Replacements in a nanobody against an Actinokineospora anti-sigma factor antagonist

Target, the anti-sigma factor antagonist (possibly a single domain of it): MTSEGIGSAVVVPVGDRVDADTLGAVADHIPTRPAAIVLDLTAVSFLDSAALSLLVTEHNRCADHGIPLRLVADTSVVTRPIELTGLDRLLDIHPTVESAVRAE

Starting nanobody, numbered sequentially along the chain: QVQLVETGGGLVQAGGSLRLSCAASGNTSIPDLMGWYRQAPGKQRELVAAITSALGAIYADSVQGRFTISRDNAKNAVYLQMNSLTPEDTAVYFCNAQQRRRNRPGLTYRYWGQGTQVTVSS

Predicted structure:
């Protein structure tokens, strides 16, 4: 069993924008049944309504397959839009990749 | 148990408008997120718009500027005003509600309505 199999979290780094490539990367990992998918948003420079809608889409997709989705965010560019919309009530936000990987 | 009932679908010409409504009943906690998804024939169901109990709204890129979501927390109702409709908006529209479990993010109860048909003719 590889470190990416059952019981391992998978970290998906996101570039400067959440976009359709982000969706594809998450979809590619779902069949491997990871313990969690961790979206690393620390490099994101802009988060608009379309990006927030993609994050909700990823949340629902992971939930449909029973796989936790965890977001890593440590900048106001990402945390502020999530908090202002109230999506922090649904999305599981962590300050570091280490925190997101260790979460239960 | 939450039950969702959609109304307001129908047939409209391109360029026209429709307003969808959805009310939640049953276990009456205010849903943390309510929204609209759509599914066209042969396509996967996709998010159209969603709105939190704090009234933060989000939109799919394809509907930004044309659709407006709103909600009335006292009535546990969500509304979708759809303007400048095109035939590509033709789909069954589903109301969705999500309620977080035990005040923990990432764990939710999710509920779906039966759907209402929207048809936009050219």
């Amino acid at each position: 069993m590889t470190s990416e199999g059952i019981g391992s979290a998978v970290v998906v780094p996101v570039g400067d924008r959440v976009d359709a490539d982000t969706l594809g990367a998450v979809a590619d990992h779902i069949p491997t049944r990871p313990a969690a998918i961790v979206l690393d948003l620390t490099a994101v420079s802009f988060l608009d309504s379309a990006a927030l809608s993609l994050l909700v889409t990823e949340h629902n997709r992971c939930a449909d397959h029973g796989i936790p989705l965890r977001l890593v965010a440590d900048t106001s560019v990402v945390t502020r839009p999530i908090e202002l919309t109230g999506l922090d009530r649904l999305l599981d936000i962590h300050p570091t990749v280490e925190s997101a990987v260790r979460a239960e | 148990q939450v039950q969702l009932v959609e109304t307001g679908g129908g047939l409209v010409q391109a360029g026209g408008s429709l307003r969808l409504s959805c009310a939640a009943s049953g276990n009456t906690s205010i849903p943390d997120l309510m929204g609209w998804y759509r599914q066209a024939p042969g396509k996967q169901r996709e998010l159209v718009a969603a709105i939190t109990s704090a009234l933060g709204a989000i939109y799919a890129d394809s509907v930004q500027g044309r659709f407006t979501i709103s909600r009335d927390n006292a009535k546990n109702a969500v509304y979708l005003q759809m303007n400048s409709l095109t035939p590509e908006d033709t789909a069954v529209y589903f109301c969705n509600a999500q309620q977080r479990r035990r005040n923990r993010p990432g764990l939710t109860y999710r509920y779906w309505g039966q759907g209402t048909q929207v048809t936009v003719s050219s």

Nothing was measured at the bench, and all structures and effects on binding are a model's predictions.

1. L55->M changed a binder CDR2 leucine that made no lasting contact with the target. The mutant was superior by the score and became the running best. Methionine did not engage the target either, although binder R110 now lay against target A63 and D64. Any benefit was presumably indirect.

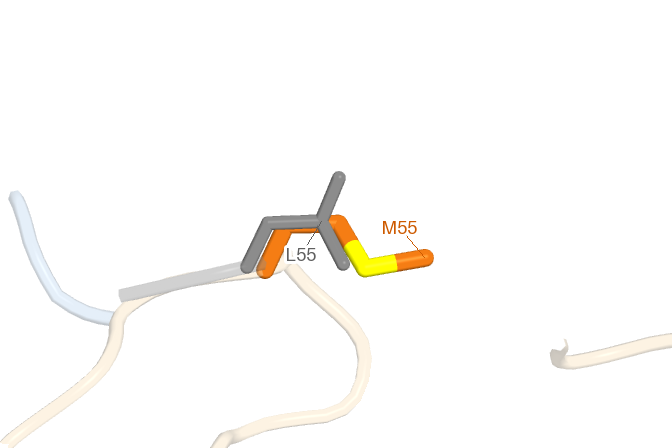
L55->M, with no target residue near enough to draw; close-ups show the old side chain in gray, the new in orange and target residues in blue. Here and below, any dashes link polar atoms that lie close in one sampled model; the text goes by what most predictions agree on, which may be fewer bonds.

2. R110->M removed a binder CDR3 arginine that rested against target A63 and D64 and formed a salt bridge with the latter. This was predicted to be tolerated, with no real gain, and the running best stood. Methionine leaned on target N60 instead, while binder L107 reached target I67. The new packing may have offset the lost charge pair.

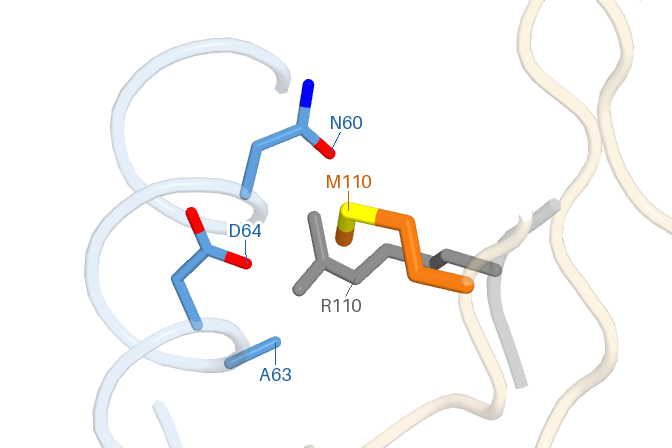
R110->M beside target N60, A63 and D64.

3. G56->R put a long side chain on a binder CDR2 glycine that shared a backbone-to-backbone hydrogen bond with target T85. The replacement was predicted to destabilize the complex severely. Arginine touched T85 but the bond was gone, and binder T52 and I58 lost their packing with target G86 and L87, respectively. Glycine probably allowed a close approach of the two backbones that arginine could not.

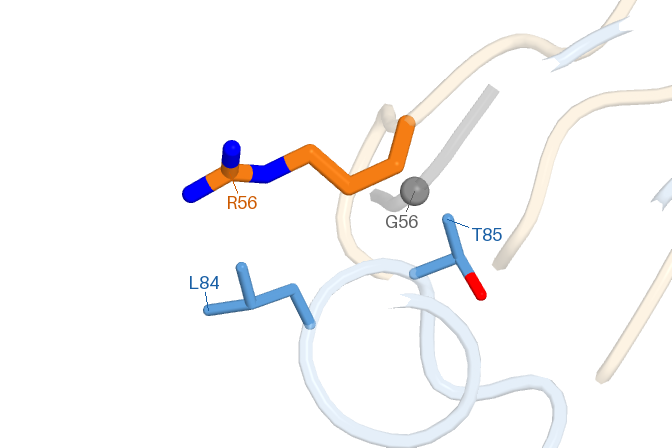
G56->R beside target L84 and T85.

4. I58->K replaced a binder CDR2 isoleucine nestled among target L52, S53, V56 and L87. By the model, the mutant was far less likely to bind. It could not be placed on the target with confidence, so no new contacts could be read. Burying a charge in this largely nonpolar patch was the likely problem.

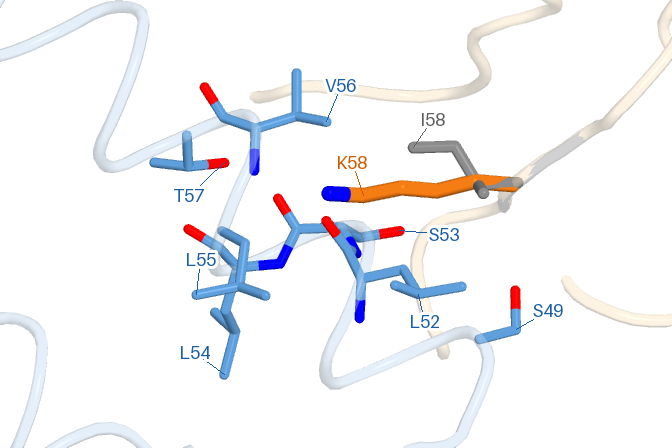
I58->K, overlaid on the earlier design's pose, with target residues including L52, S53 and V56.

5. T52->D + R110->G altered two binder loops. In CDR2, T52 had hydrogen-bonded to the backbone of target T85 and fitted against T85, G86 and L87; in CDR3, R110 had contacted target A63 and paired with D64. The combination was predicted to be highly damaging, and no reliable binding arrangement emerged. Aspartate may have been ill suited to lying near backbone carbonyls and a leucine, and glycine left no side chain for the target helix, but their shares could not be separated.

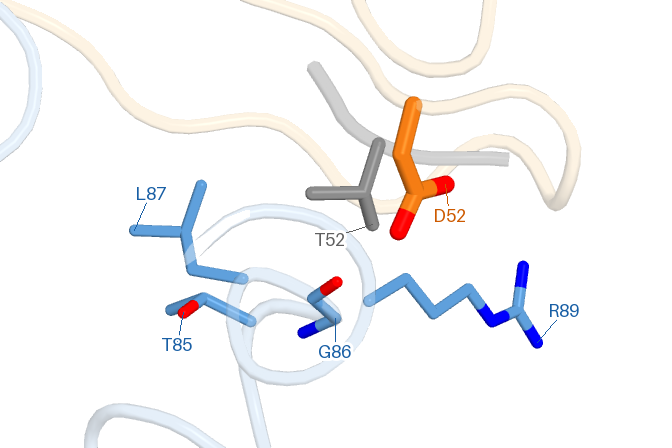
T52->D beside target T85, G86, L87 and R89.

6. I30->T + T108->S combined a change at binder I30, a CDR1 residue with no persistent target contact, and one at binder T108 in CDR3, which hydrogen-bonded to target H59 and touched H59 and L90. The pair was predicted to stabilize the complex, and both were carried forward. T30 stayed off the target, while S108 kept the hydrogen bond and gave up the packing. Binder G106 gained a backbone-to-backbone bond with target L69, and binder Q98 met target L90. Shedding a methyl group may have let CDR3 settle against the target strand, though neither replacement was tested alone.

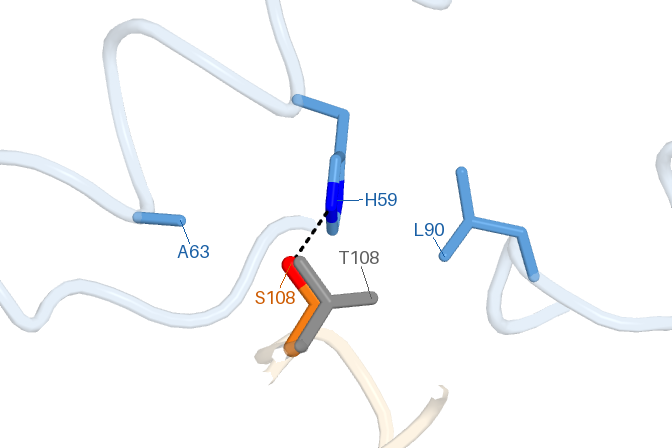
T108->S beside target H59, A63 and L90.

7. Y109->N exchanged a binder CDR3 tyrosine that had no regular contact with the target. The mutant was inferior by the score. Asparagine made no contact either, but binder R110 shifted from target A63 toward N60, and binder Q98 lost a hydrogen bond to target H59. The aromatic ring may have supported the loop shape that positioned those residues.

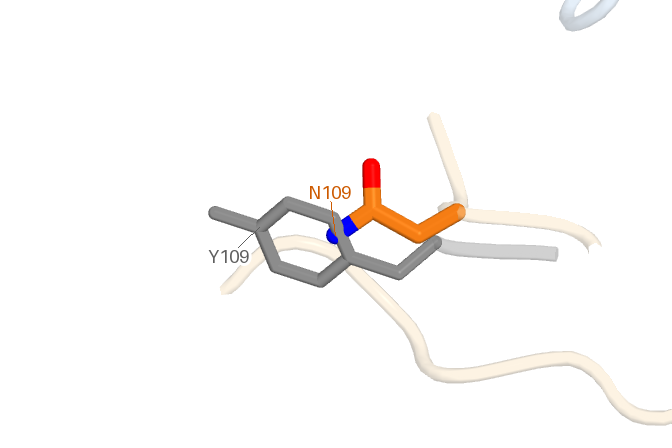
Y109->N, with no target residue within drawing range.

8. R110->K kept the positive charge at a binder position whose arginine now bonded to the backbone of target A63, besides touching A63 and D64 and forming the D64 salt bridge. The model rated this mutant less likely to bind. Lysine retained the salt bridge but moved its packing and backbone bond to target N60, and the bond from binder Q98 to target H59 disappeared. Charge alone was apparently not enough, and the fit along the helix seemed to matter.

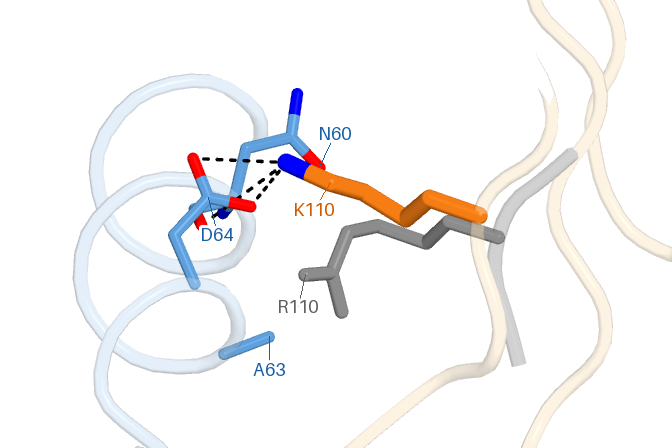
R110->K beside target N60, A63 and D64.

9. A54->V + Y109->N enlarged binder A54, a CDR2 residue that only grazed target T85, G86 and R89, and again replaced binder Y109, which lay off the target. The mutant was greatly inferior by the score. Valine added no firm contact, while binder S53 lost its hydrogen bond to target R89 and binder L33 left target L90. Because Y109->N alone had cost less, valine probably added to the harm, perhaps by disturbing the CDR2 turn with its branched side chain.

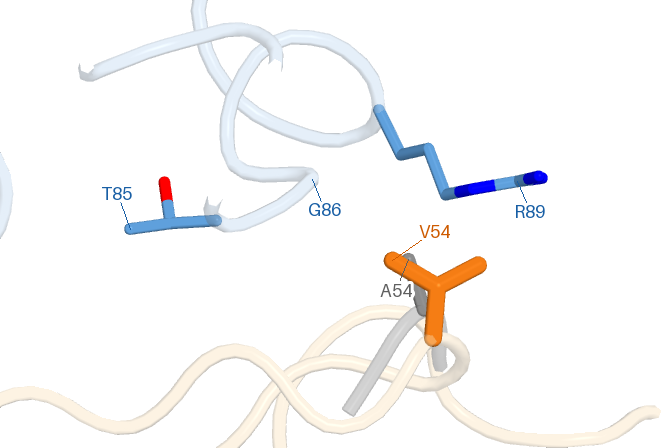
A54->V beside target T85, G86 and R89.

10. T28->I made a binder CDR1 position more hydrophobic, where threonine had not engaged the target. The score was essentially unchanged, and the replacement was not kept. Isoleucine also stayed clear of the target, which probably explained the indifference, although binder T52 lost its packing with target T85.

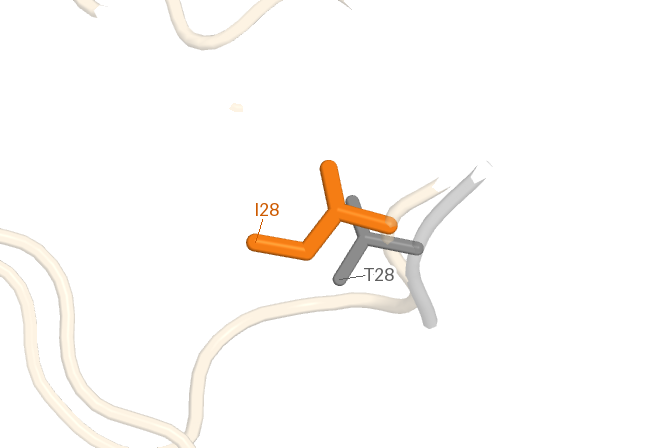
T28->I, with no target residue close enough to show.

11. S53->N replaced the binder CDR2 serine that hydrogen-bonded to target R89. A strong destabilization of the complex was predicted. Asparagine merely brushed R89, and the losses spread: binder L33 parted from target L90, and binder Q98 and R110 lost their bonds to target H59 and A63, respectively. The site seemed to suit a short hydroxyl side chain, with the larger amide unable to take the same geometry.

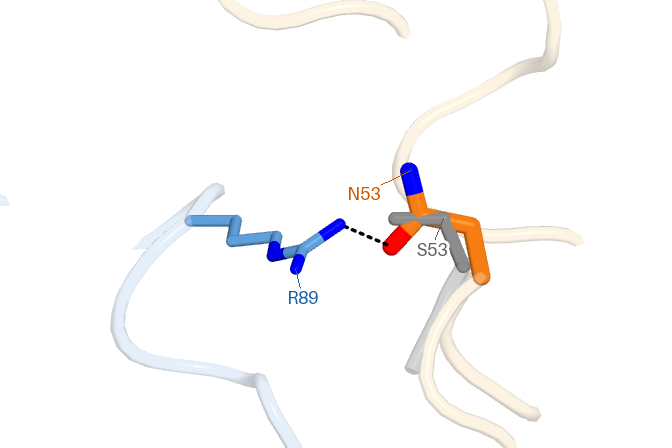
S53->N beside target R89.

12. L107->P + R110->Y changed two binder CDR3 residues. L107 had lain across target A63, G66, I67 and P68, and R110 had held target A63 and D64. Together the replacements were predicted to be very damaging. Tyrosine still touched target N60, A63 and D64 and hydrogen-bonded to D64, but proline made no lasting contact. Binder G106 and S108 lost their bonds to target L69 and H59, respectively. Proline may have bent this stretch away from the target, though tyrosine could also have contributed.

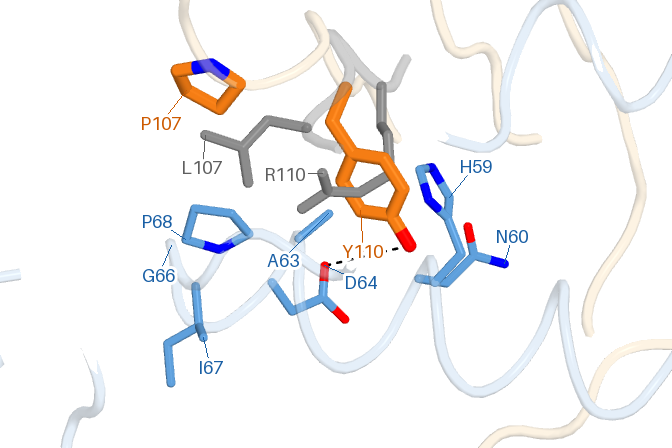
L107->P + R110->Y with target H59, N60, A63, D64, G66, I67 and P68.

13. D32->Y + Q98->Y introduced two aromatic rings into the binder. D32 in CDR1 had touched target R89, while Q98 in CDR3 had hydrogen-bonded to target H59 and N60 and contacted L90. The model made this mutant much less likely to bind and found no dependable placement for it. Crowding around target R89 and L90 was plausible, but could not be assigned to either tyrosine.

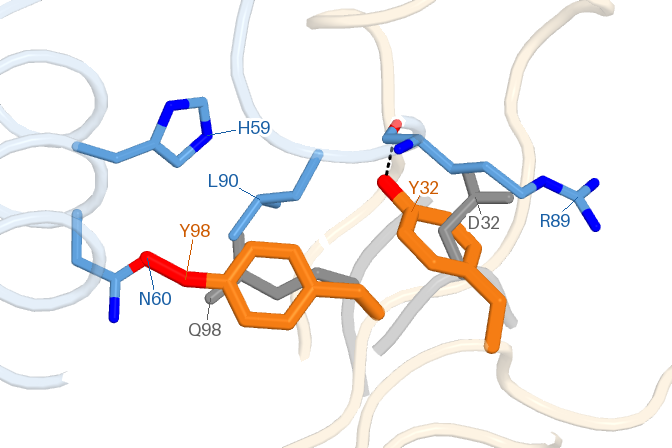
D32->Y + Q98->Y with target H59, N60, R89 and L90.

14. R110->N put a short, neutral amide in place of the binder arginine that bonded to the backbone of target A63 and formed the salt bridge with D64. It was predicted to be advantageous and joined the running best. Asparagine hydrogen-bonded to both the backbone and side chain of target N60 and to D64, while still touching A63. Binder N96 gained a bond to N60, although binder Y37 lost its own and binder Q98 lost the one to target H59. A compact side chain bridging N60 and D64 apparently fitted this helix better than arginine, lysine or methionine had.

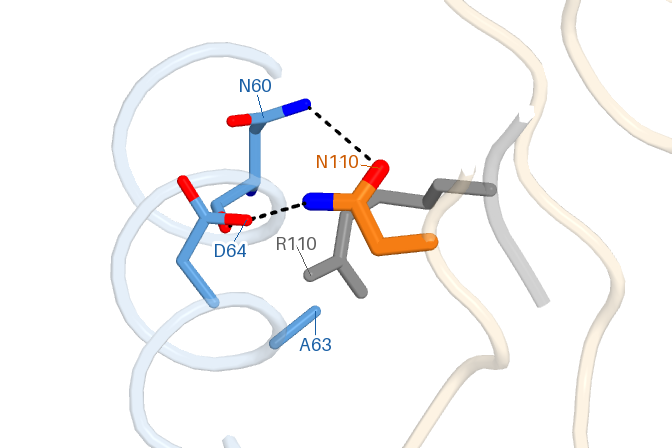
R110->N beside target N60, A63 and D64.

15. R100->K shortened a binder CDR3 residue that bonded to the backbone of target D88, touched L90 and formed a salt bridge with D92. The change was predicted to be tolerated but no improvement, so arginine stayed. Lysine only skimmed target D88 through L91. The contacts did not explain why losing so much cost so little; exposed polar interactions may simply have been worth little here.

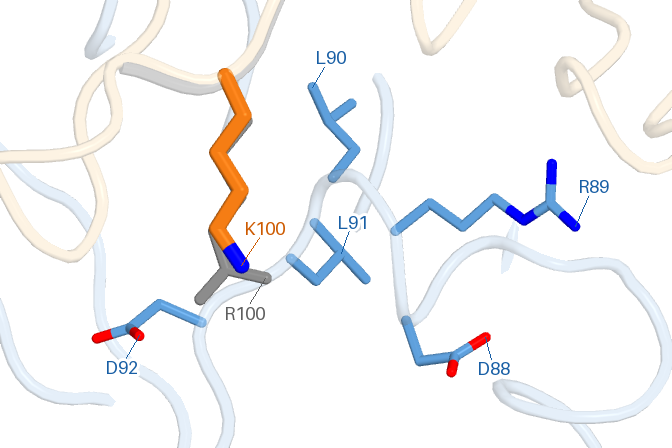
R100->K beside target D88, R89, L90, L91 and D92.

16. Y59->E + N110->R changed binder Y59 in CDR2, whose backbone bonded to target S53, and restored arginine at binder N110, which had bonded to target N60 and D64. The mutant scored as inferior to the running best. The E59 backbone bonded to target S49 instead. Arginine regained the D64 salt bridge, but the bonds from binder positions 96 and 110 to target N60 were lost. Undoing the previous gain at 110 could have accounted for the decline, leaving the effect of glutamate uncertain.

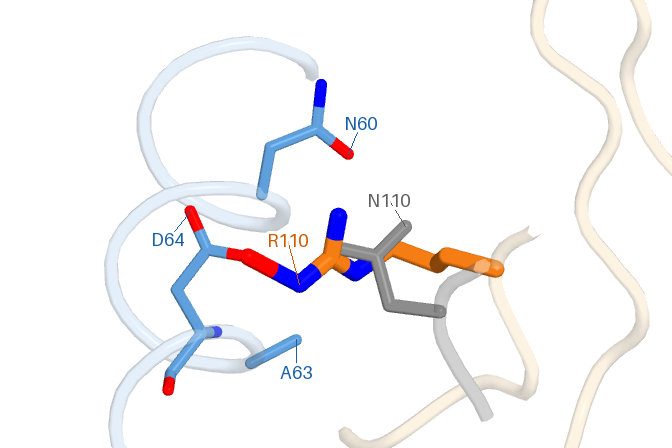
N110->R beside target N60, A63 and D64.

17. P105->A replaced a binder CDR3 proline that rested on target A103 and E104 and made a backbone hydrogen bond to target R70. The model predicted a less stable complex. Alanine kept none of these contacts and only grazed target D92, and binder S53 lost its bond to target R89. The proline ring probably supplied both a packing surface and the rigidity to hold the loop by the target strand.

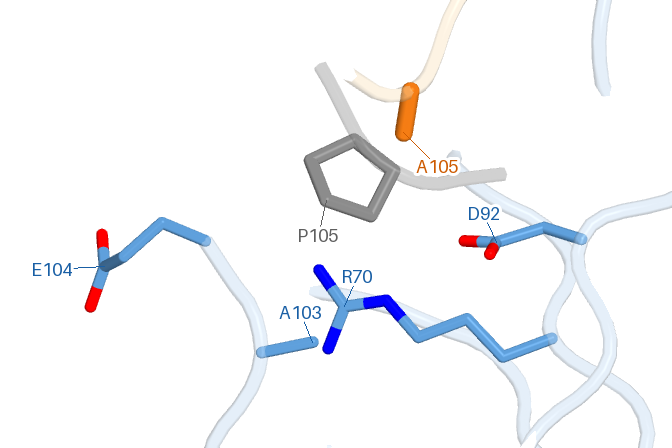
P105->A beside target R70, D92, A103 and E104.

18. Y59->S removed the ring from the binder CDR2 residue whose backbone bonded to target S53. The score stayed about level, and the running best was retained. Serine was only loosely in touch with S53, and binder I58 traded its contacts with target S53 and L87 for one with V56. Since tyrosine had bonded through its backbone, its ring was probably contributing little.

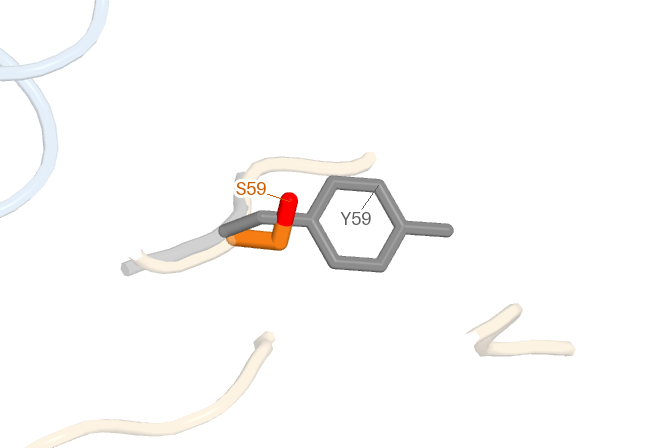
Y59->S, with no target residue near enough to be drawn.

The best design overall was mutant 14, carrying I30->T + L55->M + T108->S + R110->N. It was far superior to the start by the score, and its interface was predicted with confidence.

Final sequence: QVQLVETGGGLVQAGGSLRLSCAASGNTSTPDLMGWYRQAPGKQRELVAAITSAMGAIYADSVQGRFTISRDNAKNAVYLQMNSLTPEDTAVYFCNAQQRRRNRPGLSYNYWGQGTQVTVSS

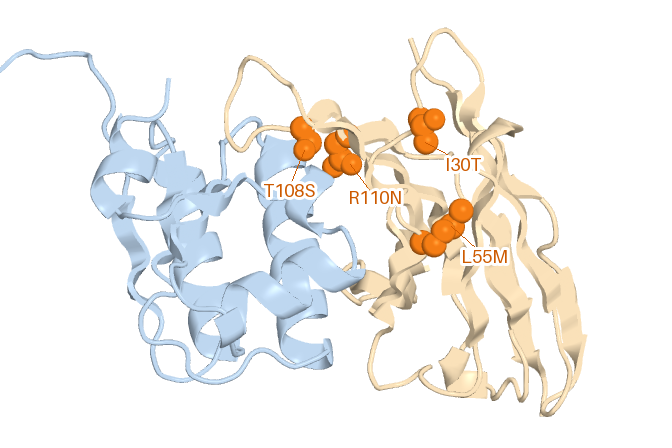
The final complex, with the target in pale blue, the binder in pale orange and the side chains that differ from the start as orange spheres.

Against the target's nonpolar patch around V56 and L87, the predictions favored hydrophobic binder side chains: I58, accompanied by the untested framework residue L47. Along target T85 to R89 they favored a compact CDR2, with glycine at binder 56 for the backbone bond, serine at 53 for R89 and, less certainly, threonine at 52 and alanine at 54. Binder D32, L33 and Q98 covered target L90.

On the target helix bearing H59, N60 and D64, the predictions favored small hydrogen-bonding residues, chiefly asparagine at binder 110, with serine at 108 supported only as part of a pair. Binder N96 and framework Y37, R45 and W112 completed that face. Beside target G66 to R70, they favored preserving the binder's P105, G106 and L107 stretch, along with Y109 as a probable support for the loop.

The predictions argued against a charge at binder 58, added bulk at 53, 54 or 56, and loss of the rings at 105 or 109. Proline at 107 and tyrosines at 32 and 98 fared badly, but only in combinations. Binder positions 28, 59 and 100 each accepted a replacement, and keeping a salt bridge at 100 or 110 did not by itself improve predicted binding.